The surface this minibinder covers is built around an exposed strand edge, flanked by aromatic side chains and a nearby stretch of polar and charged residues. It belongs to a DUF3601 domain-containing protein from Bacteroidota. The binder pairs its first strand with that edge and lays its first helix across the aromatic patch. All structures and outcomes here are computed, not measured.

Target sequence: MVSVETCNGHLSDLRQGDRIKVIRGFKDFDGDEIKPDTVWTFVSYNYFPYDDGYTFTFDEGVIRLAGIDERNVLVLENAPQYFDLLT

Starting binder: MIVNLKEPARVILKAAKIIVKYFKKNGIDIPFNIEIQKVGDEYDVYIKSDKYEIKIDEKEIENLLEKLKKKGKPIFKRFAKLLLKLLFKLQ

Co-folded model of the target and the binder:
Amino acid sequence: MVSVETCNGHLSDLRQGDRIKVIRGFKDFDGDEIKPDTVWTFVSYNYFPYDDGYTFTFDEGVIRLAGIDERNVLVLENAPQYFDLLT
Amino acid sequence: MIVNLKEPARVILKAAKIIVKYFKKNGIDIPFNIEIQKVGDEYDVYIKSDKYEIKIDEKEIENLLEKLKKKGKPIFKRFAKLLLKLLFKLQ
Repeated sequence: MVSVETCNGHLSDLRQGDRIKVIRGFKDFDGDEIKPDTVWTFVSYNYFPYDDGYTFTFDEGVIRLAGIDERNVLVLENAPQYFDLLT
Repeated sequence: MIVNLKEPARVILKAAKIIVKYFKKNGIDIPFNIEIQKVGDEYDVYIKSDKYEIKIDEKEIENLLEKLKKKGKPIFKRFAKLLLKLLFKLQ
């Protein structure tokens, strides 16, 4: 079955001004709860290679997902299951 | 289209992982991150730390991509040395 992409497969594919809606909640690397129905506007991301980690910056806040964290990897590798792209 | 400007960014992130591996192997502890901002068909790539921010020219990204694909580890050592010079120059 061909999966349907709603966030272009990975958050690093977002463009400044893209709006996302969280469709499945998760806890980010800093322990912040990212709740379903959150709608944020993307700005940029930073990559920290020491922990294979991303900080995705939105106008409304940040989401940290680190590649060394098993639960974060699920979100990173399965972005269409956690986010819809609203634009 | 969604994928048409992603390759250089992904290569830069892969290069950053290689550089950190080199830094760890040589006892170099200079933390940095890569900021990517994509606006339309263009993107800005920055190497950042606590005290400095260096924008990477788009042509340099493309040139680095070609060298990494063709030459492997020797180009990585040259790139790591260049990056180290840039990081120290801004100190």

Each design makes one replacement in the reference, the best binder so far.

## R10Y

What happens when tyrosine replaces arginine in the binder's first helix? R10Y ranks better and becomes the reference. R10 forms a salt bridge with target D13, whereas Y10 has no lasting partner. Elsewhere, binder M1 gains contacts with target Y47 and D52, and binder I2 with target L76, while binder I30 loses its hydrogen bond to target Y50. The newly engaged N-terminus may outweigh these losses.

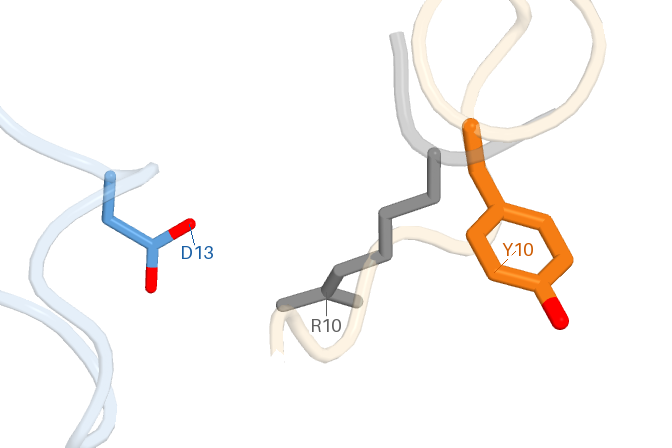
R10Y near target D13, with the old side chain gray, the new one orange and target residues blue. Dashes in these pictures mark polar contacts in a single prediction; the discussion ignores those that don't recur across predictions.

## I34Q

Can the binder's first strand take glutamine at position 34? I34Q ranks far worse. I34 pairs with target Y47 through backbone hydrogen bonding, but the variant cannot be placed reliably. Glutamine has the same backbone groups, so the branched, hydrophobic isoleucine probably helps hold the strand in position.

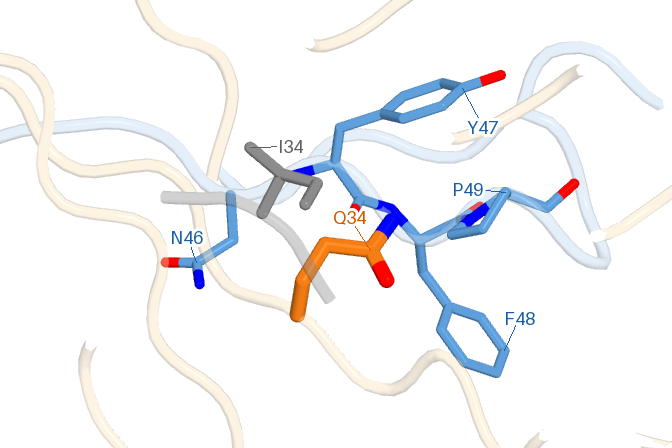
I34Q laid onto the earlier pose, with target N46, Y47, F48 and P49.

## N33D

Does a negative charge one position earlier matter? N33D ranks about the same and is not kept. Like asparagine, the similarly shaped aspartate hydrogen-bonds to target N46 and rests against target F48.

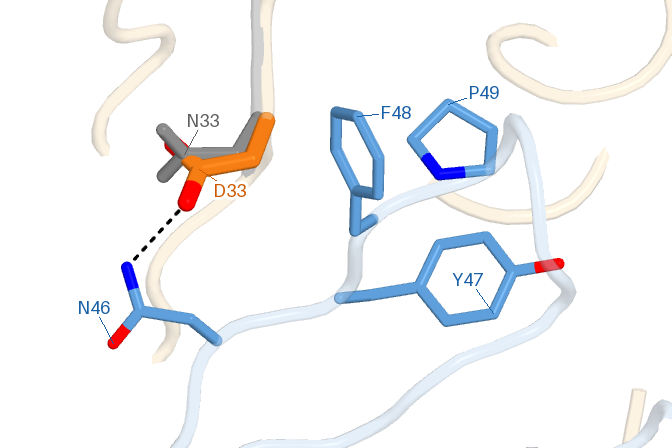
N33D beside target N46, Y47, F48 and P49.

## I36E

What about a negative charge farther along this strand? With I36E, the design ranks far worse. I36 pairs its backbone with target Y45 and also lies against that residue; the variant has no dependable pose. Glutamate likely removes hydrophobic support and adds a charge that is costly to bury.

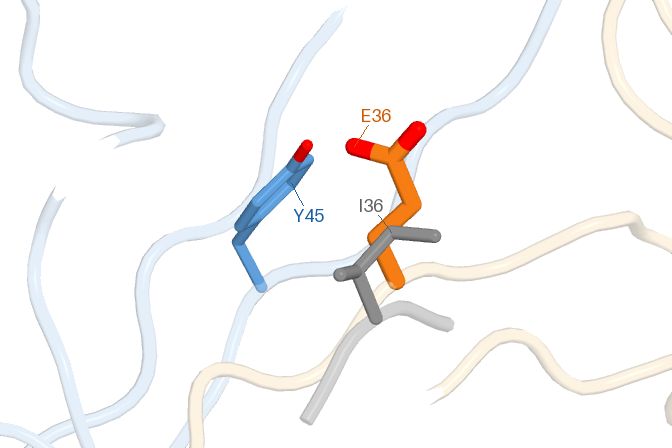
I36E laid onto the earlier pose, with target Y45.

## L13V

How does a shorter hydrophobic side chain fare in the first helix? L13V ranks worse. Both residues touch target Y47, but despite gains elsewhere, binder M1 and I2 lose their contacts with target Y47, D52 and L76. Leucine's reach may help seat the N-terminus, and valine is generally less suited to helices.

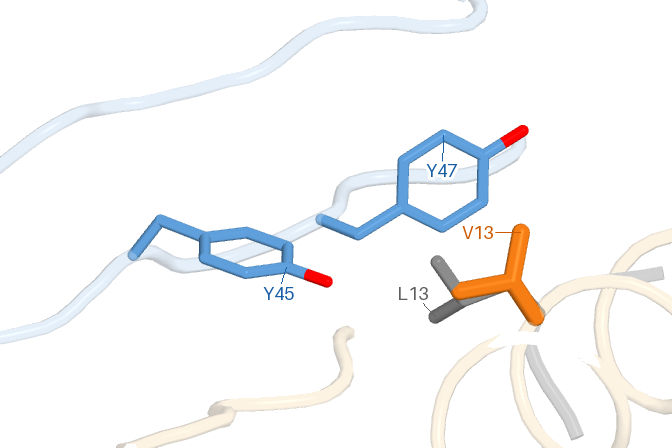
L13V with target Y45 and Y47.

## D57T

What does exchanging aspartate for threonine do in the binder's third strand? D57T ranks better and joins R10Y in the reference. Neither residue keeps contact with the target, though binder K24 and I30 gain hydrogen bonds to target Y50. Threonine favors strands, so it may act indirectly by steadying the fold.

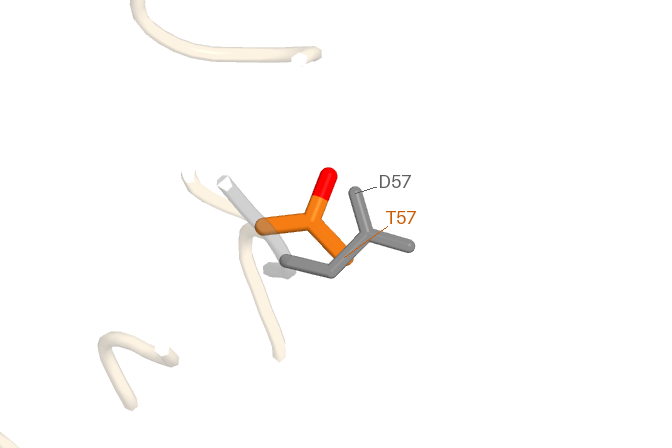
D57T, with no target residue close enough to draw.

## L5E

How does glutamate fare in place of leucine in the binder's N-terminal loop? The L5E design ranks better, so this replacement is carried forward too. Position 5 has no stable target partner before or after, and binder V3 and N4 lose contacts around target S12 and D13. The contacts do not explain the improvement.

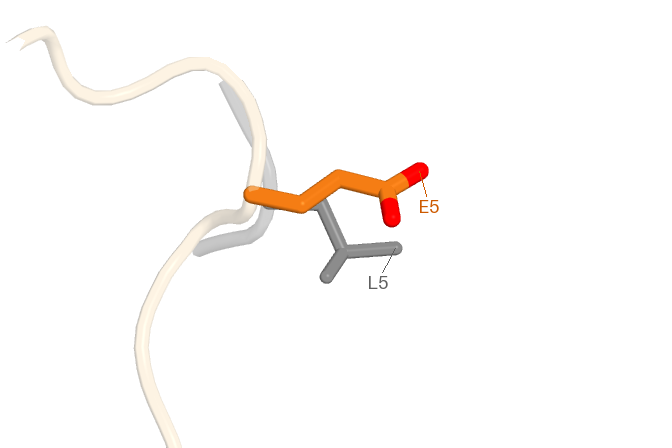
L5E, with no target residue near enough to show.

## K38M

Can methionine stand in for lysine in the first strand? K38M ranks far worse. K38 hydrogen-bonds to the backbone of target S12, lies against target R15 and pairs backbones with target Q16. M38 touches target R15 and Y45 but loses the hydrogen bonds, and binder E35 loses its contacts too. Lysine's amino group probably anchors this end of the strand.

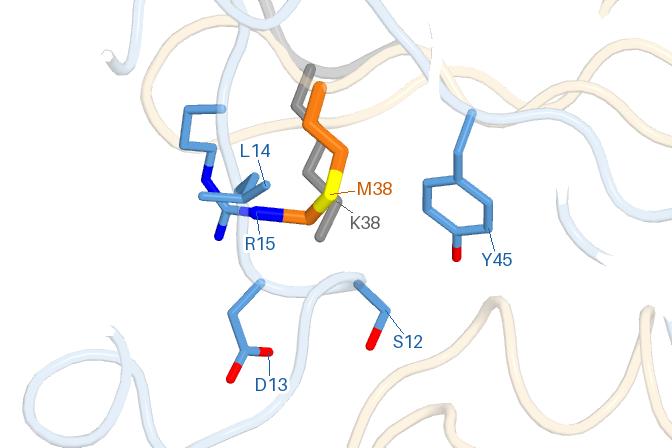
K38M among target S12, D13, L14, R15 and Y45.

## V3S

What if a valine in the N-terminal loop becomes serine? V3S ranks worse. V3 only grazes target S12, Y45 and Y54, and the smaller, polar serine holds no contact. Other contacts rearrange, with binder K17 leaving target Y47. Even light hydrophobic contact may be useful here.

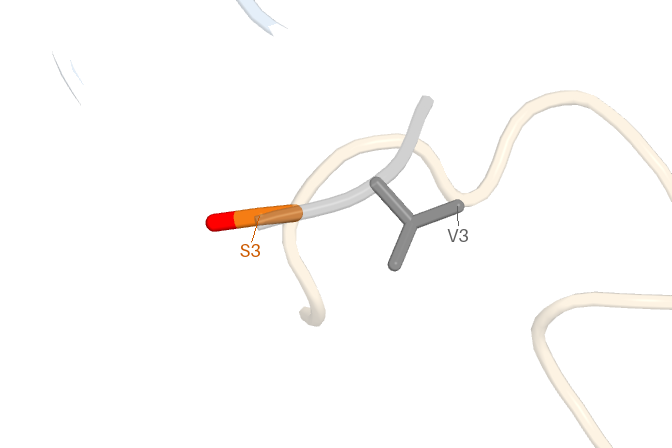
V3S, with the old binder laid onto the new pose and no target residue close enough to draw.

## V20I

What does one extra carbon do at helix position 20? V20I ranks far worse. Isoleucine meets target P49 and Y50 just as valine does, while binder K17 loses contact with target Y47. A tight fit could be responsible, but the contacts do not account for so large a drop.

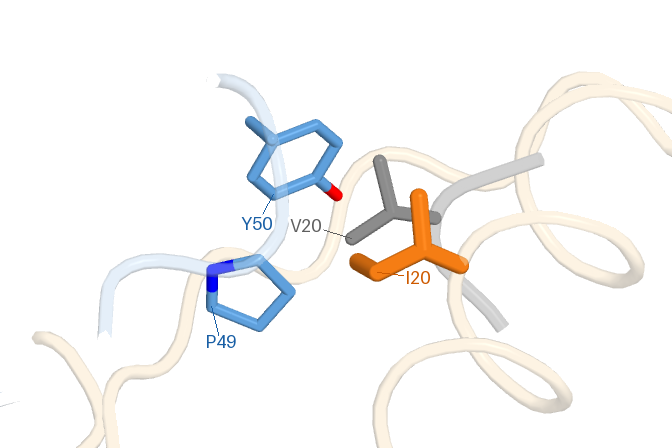
V20I against target P49 and Y50.

## L13K

Would lysine suit helix position 13? L13K ranks far worse than the reference. Lysine retains leucine's contact with target Y47 and adds hydrogen bonds to target Y45 and Y54. However, binder M1 loses target Y47, and binder I2 loses target Y54 and L76. As with valine, the N-terminus loosens, suggesting that leucine's shape matters more than added hydrogen bonds.

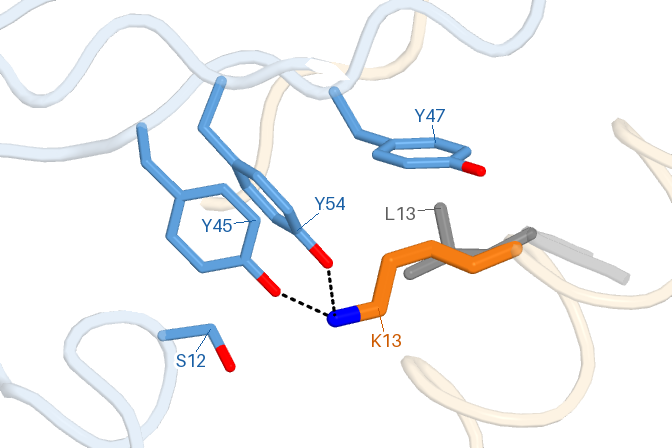
L13K with target S12, Y45, Y47 and Y54.

## P31F

What does an aromatic ring do in the loop before the first strand? P31F leaves the ranking essentially unchanged, and proline stays. Proline only brushes target Y50, whereas phenylalanine settles against it. Extra contact at this rim seems to add little.

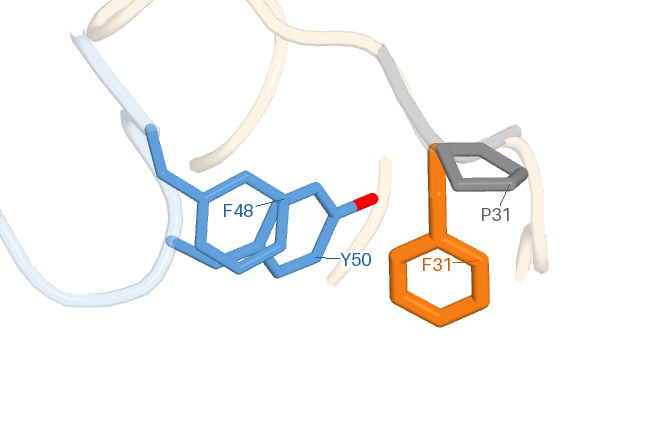
P31F beside target F48 and Y50.

## K38E

How does the design respond to reversing the charge at position 38? K38E ranks far worse. Glutamate stays against target R15 and forms a salt bridge with it, but the hydrogen bonds to target S12 and Q16 disappear. Neither glutamate nor methionine can donate a side-chain hydrogen bond to a backbone carbonyl, which may explain both results.

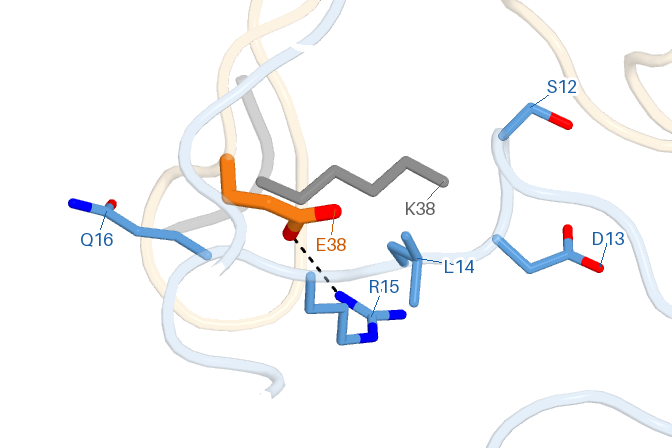
K38E with target S12, D13, L14, R15 and Q16.

## E35K

And the opposite reversal in the middle of the strand? E35K ranks about level with the reference and is not adopted. Lysine loses glutamate's hydrogen bond to target S44 but still lies against target N46. That bond appears dispensable, or is offset as binder F32 and Q37 reach target Y50 and S44.

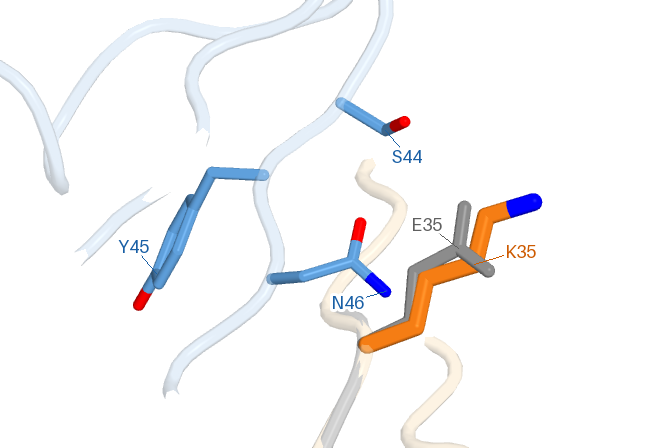
E35K alongside target S44, Y45 and N46.

## A16Y

What follows when a helix alanine becomes tyrosine? The A16Y design ranks far worse. Both residues contact target P49, but the binder shifts, and its I2 loses target Y54 and L76. The ring probably needs more room than this close approach allows.

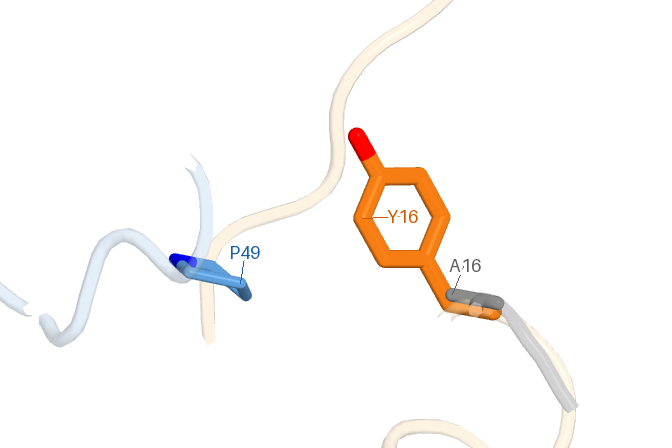
A16Y near target P49, with the old binder laid onto the new pose.

## V20K

Can helix position 20 carry a charge? V20K ranks far worse. Valine sits against target P49 and Y50, whereas the lysine variant has no reliable placement. Together with V20I, this suggests a site suited to a compact, nonpolar side chain.

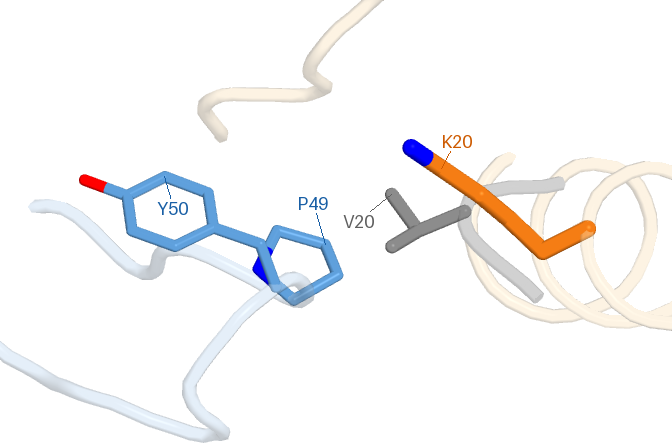
V20K laid onto the earlier pose, with target P49 and Y50.

## What this target wants

The best design combines L5E, R10Y and D57T. It ranks far better than the start, and its interface is predicted with confidence.

Final binder: MIVNEKEPAYVILKAAKIIVKYFKKNGIDIPFNIEIQKVGDEYDVYIKSDKYEIKITEKEIENLLEKLKKKGKPIFKRFAKLLLKLLFKLQ

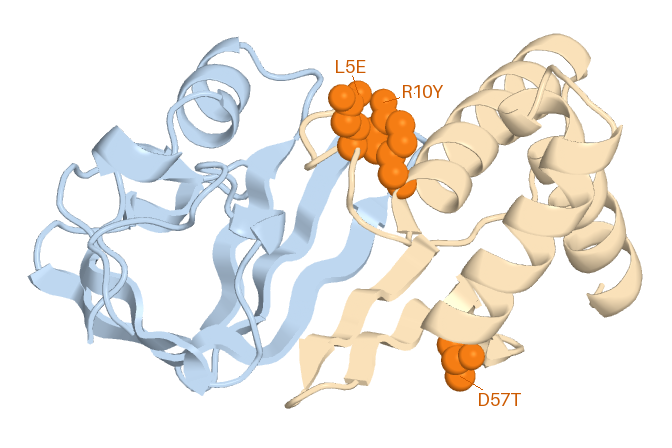
The final complex, with the target pale blue, the binder pale orange and side chains that differ from the start as orange spheres.

The predictions favor a binder strand paired with target Y45 and Y47, carrying hydrophobic I34 and I36, with K38 donating a hydrogen bond to the backbone of target S12. On the binder's helix, they favor leucine at 13 against target Y47, a small alanine at 16 against target P49, and a compact valine at 20 against target P49 and Y50. Hydrophobic M1, I2 and V3 in the binder appear to extend this interface.

Avoid polar replacements at those hydrophobic positions, extra bulk at 16 or 20, a shorter side chain at 13, and loss of the lysine at 38. Binder positions 31, 33 and 35 tolerate the replacements tried. All the retained replacements lack lasting target contacts of their own, so the predictions favor preserving the central interface while adjusting the residues around it.